The target is pseudoazurin, a blue copper protein from Hyphomicrobiales.

Target sequence: MEEYRVEMLNKAADGRVMAFEPAVIRAQPGDTVTFVAKDKGHNSALMKGGAPEGAETWKGKINEEITVTLSKPGVYMYQCAPHVGMGMIGAIVVGEPANLEAVKGIKYPGKSKAAAEKIFAEIESGG

Starting binder sequence: EEEEEEEEKEERERLELISLRSILDYIQTEPSLDGDDQIADYLIPLLRSPFPKTRAFAARVMRALLRRRAQ

Structure prediction before any mutation:
Amino acid sequence: MEEYRVEMLNKAADGRVMAFEPAVIRAQPGDTVTFVAKDKGHNSALMKGGAPEGAETWKGKINEEITVTLSKPGVYMYQCAPHVGMGMIGAIVVGEPANLEAVKGIKYPGKSKAAAEKIFAEIESGG
Amino acid sequence: EEEEEEEEKEERERLELISLRSILDYIQTEPSLDGDDQIADYLIPLLRSPFPKTRAFAARVMRALLRRRAQ
């Protein structure tokens, strides 16, 4: 079992404003991810339709540090609700990304569309 | 159904106003200008929002962004 941390930041080291760092995590079933409220004003919430069928969902409150356990293989797309329009999204890939095509078909508001395309490319390249 | 669509539109606007306030606060406290182009790109469509509050707040945030770049 591995324990991962994703920081919720006003500014990531790579220059993204309002961002999750790292943007993509690769994990195995049973691993955990903690969303760290390093900067104020952010949350982590699973995007509608953004997870494997039957998977647990989550919706943290603003400034809430939550830990999620990833039991089902697949891609989990999540967002900061106030900042999704700026592209504040991230992904956790648990084992094989079998639901990637389904995840590509969900709604990506504003700048999250471009952010999602980069995430999809990273998932496909690390396959 | 039309009521649910209206509620989703209102929620999106509410979240956008929250994000504009957080960006304004960020501009007023973050000394680095490195992210300002990302902020400007986000603001531009909001200047054309159908909602007067969103247009006004986006313009205020854009003014703050431009003002700090002149310093």
């Amino acid at each position: 079992m591995e324990e991962y941390r994703v920081e919720m930041l006003n500014k990531a080291a790579d220059g993204r404003v309002m961002a999750f760092e790292p943007a993509v995590i690769r994990a195995q079933p049973g691993d955990t991810v903690t969303f760290v409220a390093k900067d104020k004003g952010h949350n982590s919430a699973l995007m509608k339709g953004g997870a494997p069928e039957g998977a647990e969902t989550w919706k943290g409150k603003i400034n809430e540090e939550i830990t999620v356990t990833l039991s089902k293989p697949g891609v989990y797309m999540y967002q900061c609700a106030p900042h999704v329009g700026m592209g504040m999204i991230g992904a956790i890939v648990v084992g094989e990304p079998a639901n990637l095509e389904a995840v590509k078909g969900i709604k990506y508001p504003g700048k999250s569309k471009a952010a999602a395309e980069k995430i999809f490319a990273e998932i496909e390249s690390g396959g | 159904e039309e009521e649910e669509e209206e509620e989703e539109k209102e929620e999106r606007e509410r979240l956008e106003l929250i994000s504009l306030r957080s960006i304004l606060d960020y501009i007023q406290t973050e000394p680095s200008l490195d992210g300002d182009d990302q902020i400007a790109d986000y603001l531009i469509p909001l200047l054309r929002s159908p909602f007067p509050k969103t247009r006004a707040f986006a313009a205020r945030v854009m003014r703050a962004l431009l003002r700090r770049r002149a310093q």

All structures and outcomes here were computed by prediction rather than measured, and real binding may differ.

## Design 1: Ile23 to Phe

Ile23, in the binder's first helix, lay against the target's Met86. After its substitution by Phe, predicted affinity was higher, and this became the working design. The ring kept Met86 and added the target's Met18, probably because a broad aromatic face suits flexible methionines. Nearby, the binder's Ile18 gained the target's Gly41, Ser22 gained Met18, and Tyr26 traded Met18 for Lys11.

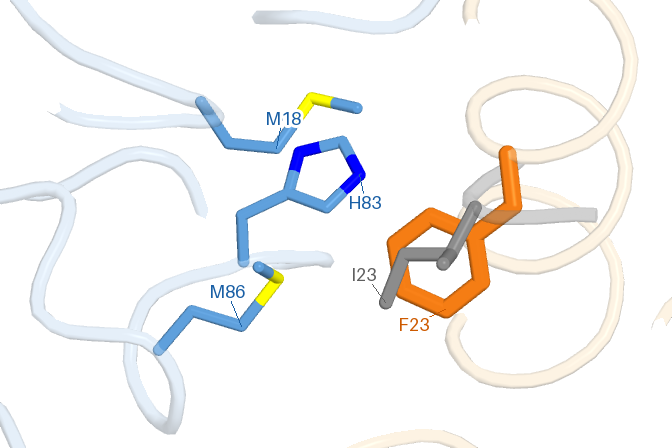
Ile23 to Phe, with the old side chain gray, the new one orange, and target Met18, His83 and Met86 blue. Each close-up shows one of several predicted models, with close polar atoms joined by dashes; a bond that most other predictions lack is treated as absent in the text.

## Design 2: Ser22 to Ala

The binder's Ser22 touched the target's Met18 and hydrogen-bonded to His83. Under the substitution to Ala, predicted affinity went down. Ala kept Met18 but had no hydroxyl for His83, suggesting that the hydrogen bond mattered.

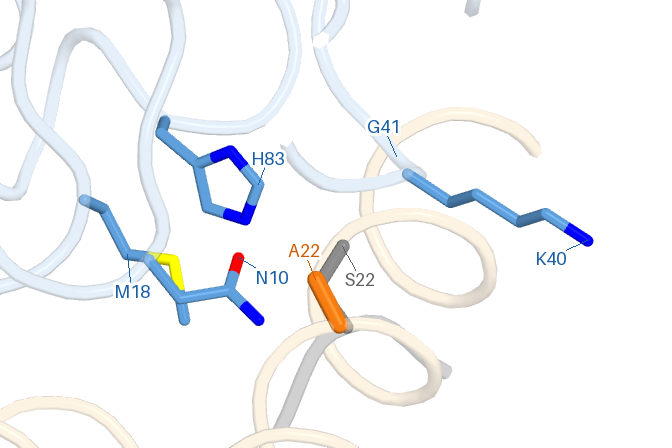
Ser22 to Ala near target Met18 and His83.

## Design 3: Asp34 to His

Asp34, in a binder loop, grazed the target's Lys11. In this binder, His did not appreciably alter predicted binding and was not kept. His34 leaned on Lys11, which also gained a backbone hydrogen bond with the binder's Ser32. The binder's Gln38 reached the target's Met86 but lost its bonds to Gly15 and Val17, so gains and losses may have cancelled.

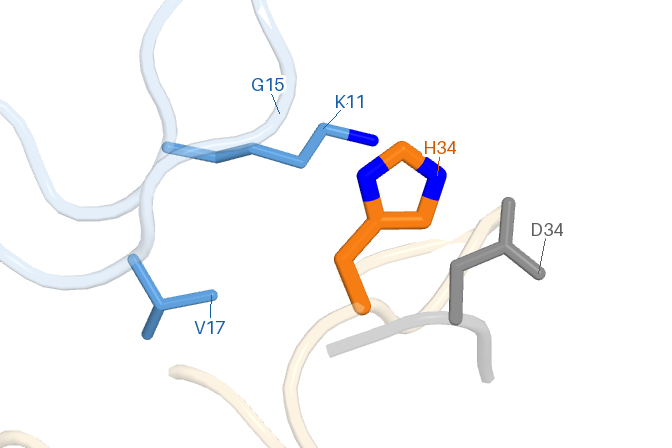
Asp34 to His near target Lys11, Gly15 and Val17.

## Design 4: Asp25 to Arg

Asp25, in the binder's first helix, brushed the target's Asn10. With Arg, the prediction was a regression from the working design. Arg found no lasting partner. Despite gains at the binder's Tyr26 and Asp34, Ser22 lost the target's Met18 and His83, and Ile18 lost Gly41, so the longer side chain may have unsettled the helix.

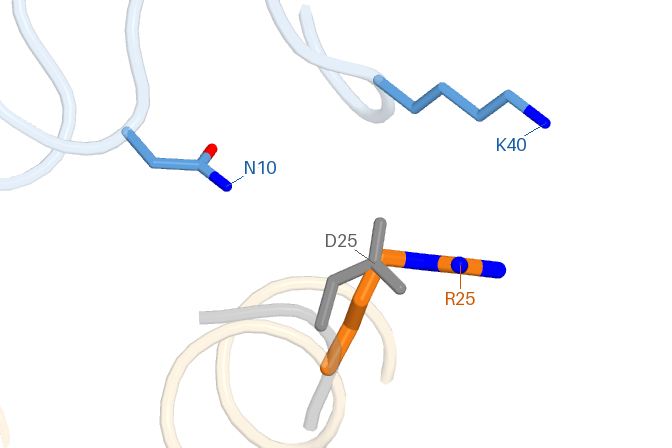
Asp25 to Arg near target Asn10 and Lys40.

## Design 5: Asp41 to Asn

Asp41, in the binder's second helix, formed a salt bridge with the target's Lys111. After the substitution to Asn, predicted affinity was about the same, and Asp stayed. Neutral Asn only skimmed Lys111, so the charge pair apparently contributed little.

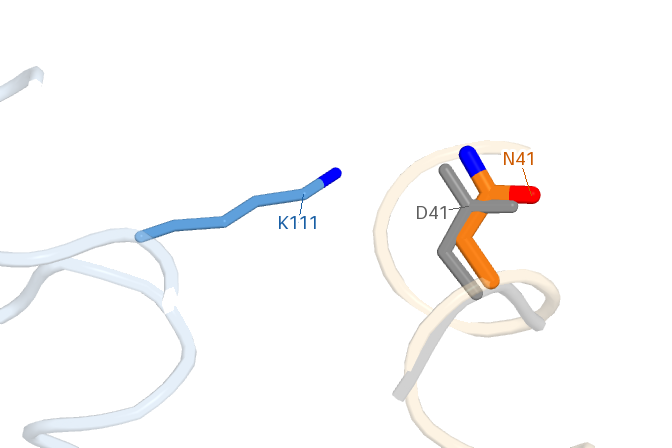
Asp41 to Asn beside target Lys111.

## Design 6: Arg14 to Leu

Arg14, in the binder's first helix, just reached the target's Ile62. With Leu, modelled affinity held roughly steady, and Arg stayed. Leu made no consistent target contact, but there had probably been little to lose.

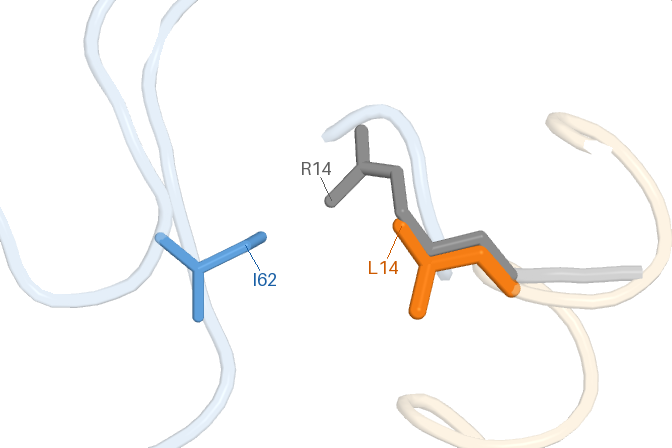
Arg14 to Leu near target Ile62.

## Design 7: Tyr26 to Lys

Tyr26, in the binder's first helix, rested on the target's Asn10, Lys11 and Val17. Substituting Lys sharply reduced predicted binding. The binder could no longer be placed reliably, suggesting that a thin, charged chain could not replace the ring's broad surface.

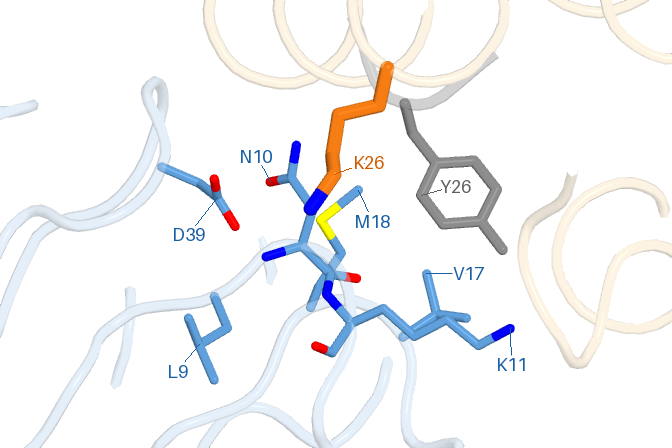
Tyr26 to Lys, overlaid on the earlier design's pose, near target Asn10, Lys11 and Val17.

## Design 8: Leu66 to Ile

Leu66, in the binder's third helix, had no regular contact with the target. Ile was predicted to be a step back from the working design. It made no contact either, yet the binder's Ser22 lost its bond to the target's His83. Any effect was presumably indirect, perhaps through the binder's own fold.

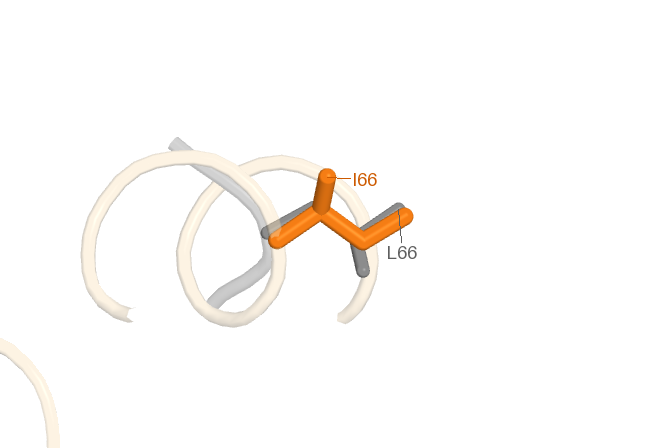
Leu66 to Ile, with no target residue close enough to draw.

## Design 9: Asp25 to Glu

The binder's Asp25 lay at the fringe of the target's Asn10. After the substitution to Glu, predicted affinity was lower. Glu grazed the target's Lys40 instead, and the binder's Ile18 lost Gly41. Since Arg and Glu both fared worse, length seemed a likelier cause than charge.

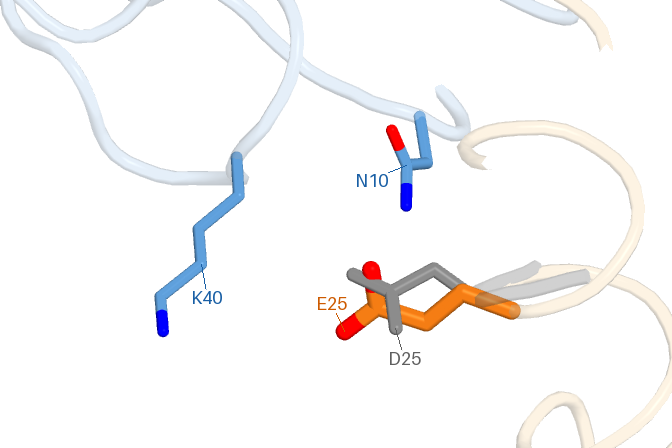
Asp25 to Glu near target Asn10 and Lys40.

## Design 10: Ile18 to Val

Ile18, in the binder's first helix, sat against the target's Gly41, Ile62 and Pro82. With Val, computed affinity fell steeply. Val kept Ile62 and Pro82 but not Gly41. The binder's Asp34 gained a salt bridge to the target's Lys11, while Ser22 lost its bond to His83. The smaller side chain may have underfilled this nonpolar patch and shifted the helix.

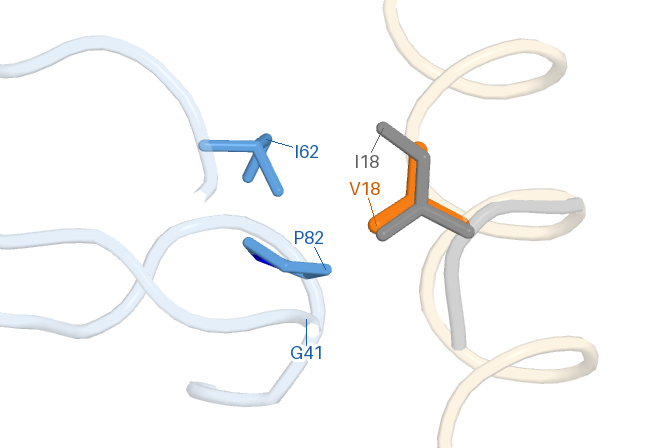
Ile18 to Val beside target Gly41, Ile62 and Pro82.

## Design 11: Tyr42 to Gln

Tyr42, in the binder's second helix, covered the target's Gly85 and Met86. Substituting Gln boosted predicted binding, and this became the working design, now carrying Phe23 and Gln42. Gln kept only Met86, so the contacts did not explain the gain. A flexible polar chain may have fitted more easily than a rigid ring.

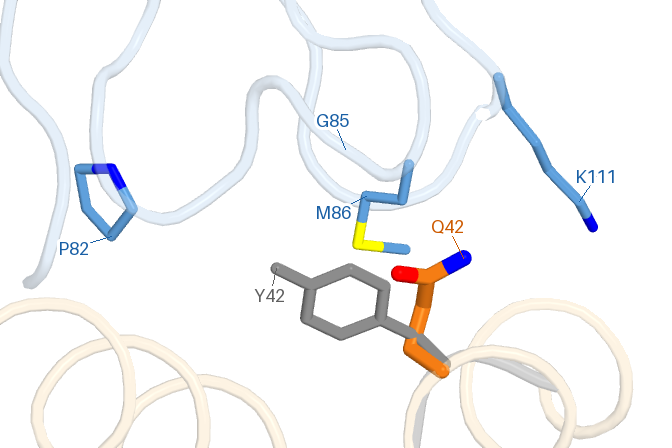
Tyr42 to Gln near target Gly85 and Met86.

## Design 12: Pro52 to Ala

Pro52, in the binder's third helix, lay off the interface. With Ala, the prediction showed essentially no change from the working design, and Pro stayed. Ala also made no lasting target contact, which probably explained the tie.

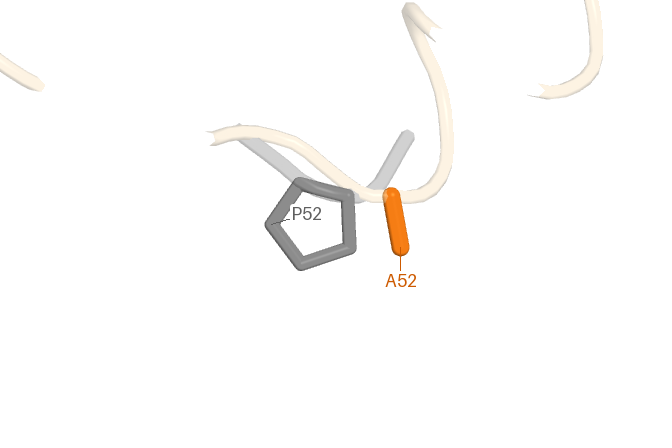
Pro52 to Ala, with no target residue within drawing range.

## Design 13: Ile39 to Val

Ile39, in the binder's second helix, pressed against the target's Val17. After the substitution to Val, expected affinity was about the same, and Ile stayed. The shorter side chain scarcely reached Val17, suggesting that this contact was secondary.

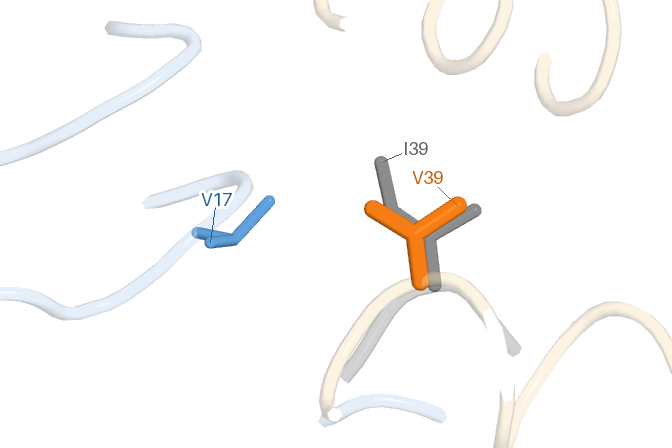
Ile39 to Val beside target Val17.

## Design 14: Ile18 to Leu

The binder's Ile18 still met the target's Gly41, Ile62 and Pro82. Under the substitution to Leu, predicted affinity held about steady, and Ile stayed. Leu kept Ile62 and Pro82 but lost Gly41, as Val had, and the binder's Phe23 lost a contact with the target's His83. Because Leu matches Ile in size, nonpolar bulk seemed more important than reaching Gly41.

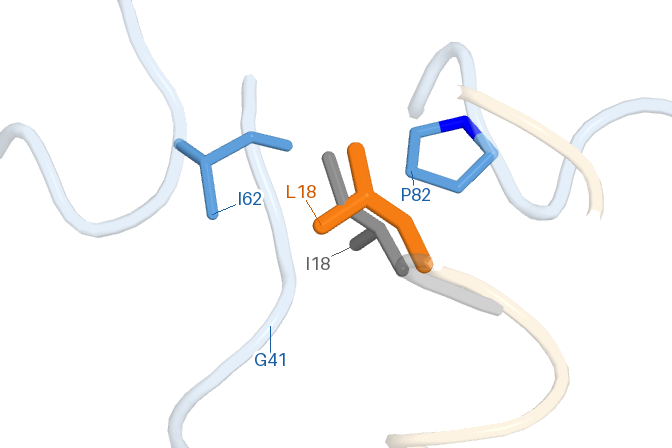
Ile18 to Leu beside target Gly41, Ile62 and Pro82.

## Design 15: Tyr26 to Asn

The binder's Tyr26 now spanned the target's Asn10, Lys11, Val17 and Met18. In this binder, Asn greatly reduced predicted binding. As with Lys, no dependable placement emerged. Asn is neutral, so the shared cause was probably the missing tyrosine ring rather than added charge.

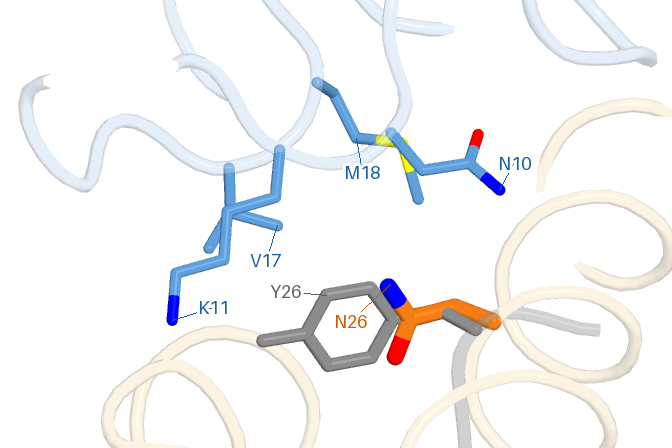
Tyr26 to Asn near target Asn10, Lys11, Val17 and Met18.

## Design 16: Glu4 to Met

Glu4, early in the binder's first helix, did not engage the target. Met left the prediction about level with the working design and was not kept. It also stayed clear of the target, so the loss of charge probably had little to affect.

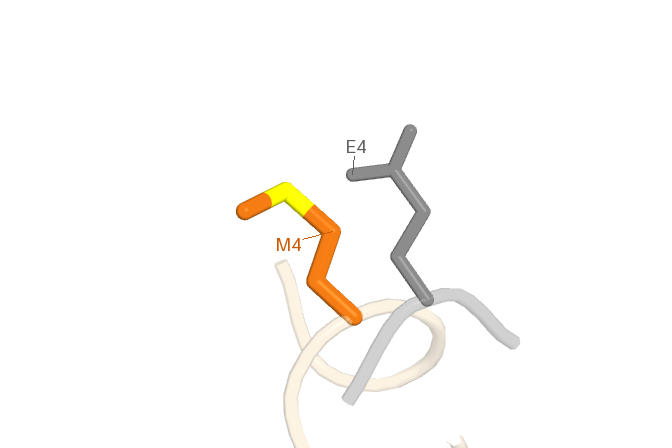
Glu4 to Met, with no target residue near enough to show.

## Design 17: Ser22 to Ile

The binder's Ser22 retained its contact with the target's Met18 and its hydrogen bond to His83. After the substitution to Ile, predicted affinity was much lower. Ile touched the target's Met18, Gly41 and His83 but could not form the bond. It probably also crowded the site, since small Ala had cost less.

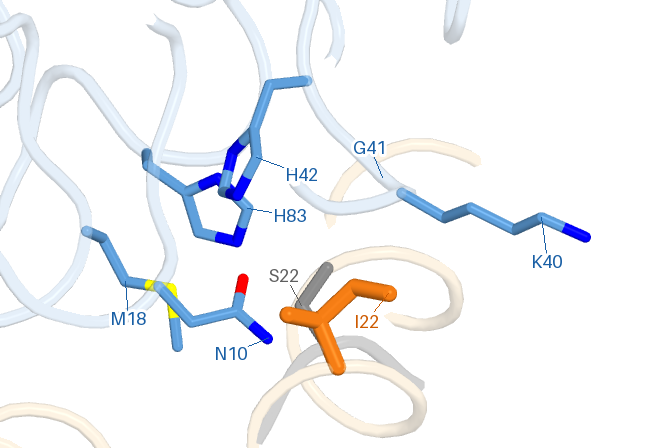
Ser22 to Ile among target Met18, Gly41 and His83.

## Design 18: Gln42 to Arg

The binder's Gln42 leaned on the target's Met86. With Arg, modelled affinity stayed about level, and Gln remained. Arg kept the Met86 contact, consistent with a position that accepts a long, flexible polar chain, neutral or positive.

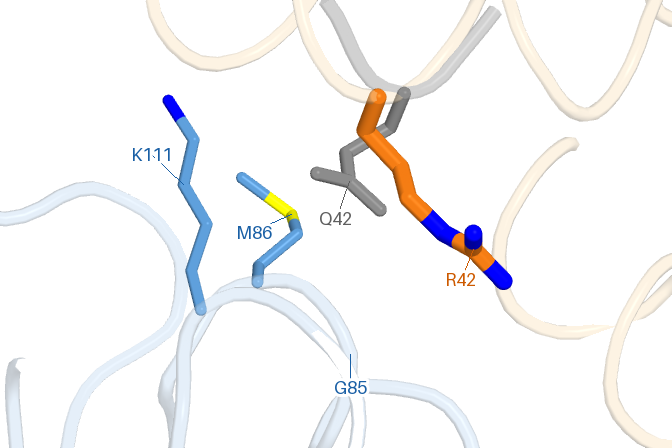
Gln42 to Arg near target Gly85, Met86 and Lys111.

## Design 19: Ser22 to Tyr

The binder's Ser22 again started against the target's Met18, bonded to His83. Substituting Tyr strongly reduced predicted binding. The ring left both partners for the target's Lys40 and Gly41. The binder's Ser32 and Gln42 gained hydrogen bonds, but Tyr26 and Glu30 lost their packing against the target's Lys11. Tyr has a hydroxyl, but probably held it too far out to replace serine's.

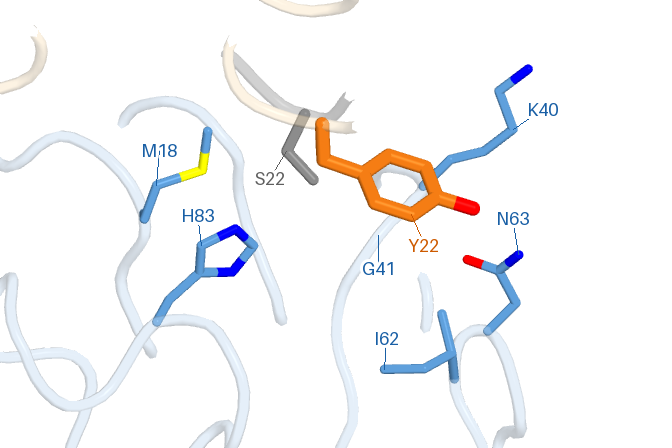
Ser22 to Tyr near target Met18, Lys40, Gly41 and His83.

## What the predictions favor

The best overall was design 11, combining Ile23 to Phe with Tyr42 to Gln. It was predicted to bind far better than the starting binder, with a confidently modelled interface.

Final binder sequence: EEEEEEEEKEERERLELISLRSFLDYIQTEPSLDGDDQIADQLIPLLRSPFPKTRAFAARVMRALLRRRAQ

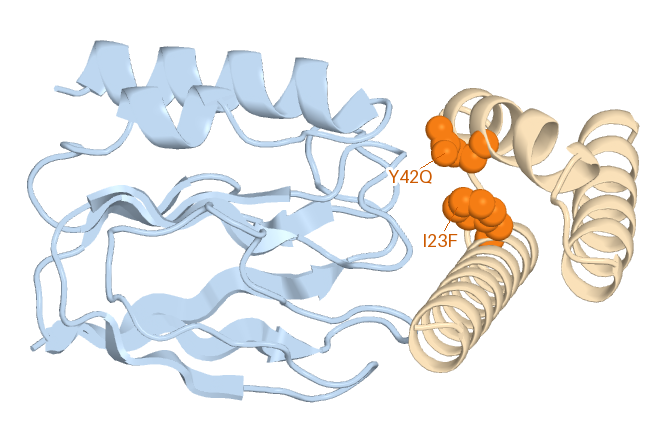
The final complex, with the target pale blue, the binder pale orange, and the substitutions Ile23 to Phe and Tyr42 to Gln as orange spheres.

The predictions favored an interface carried mainly by the binder's first helix, laid across the target's loops. Position 18 needed a nonpolar side chain the size of Ile or Leu against the target's Ile62 and Pro82. Position 22 needed a small hydrogen-bonding Ser for His83. Position 23 preferred aromatic Phe against Met18 and Met86, and position 26 needed its Tyr ring over Asn10, Lys11, Val17 and Met18.

In the binder's second helix, flexible Gln or Arg at position 42 suited the target's Met86, while positions 39 and 41 tolerated conservative substitutions. The binder's Leu15, Ser19, Glu30 and Gln38 also contacted the target, but were never varied.

The predictions argued against shrinking binder position 18, removing the ring at 26, lengthening Asp25, replacing Leu66 with Ile, or putting bulk at 22. Every design in which the hydrogen bond from binder position 22 to the target's His83 was seen to disappear was predicted to bind less well, even when it gained contacts elsewhere.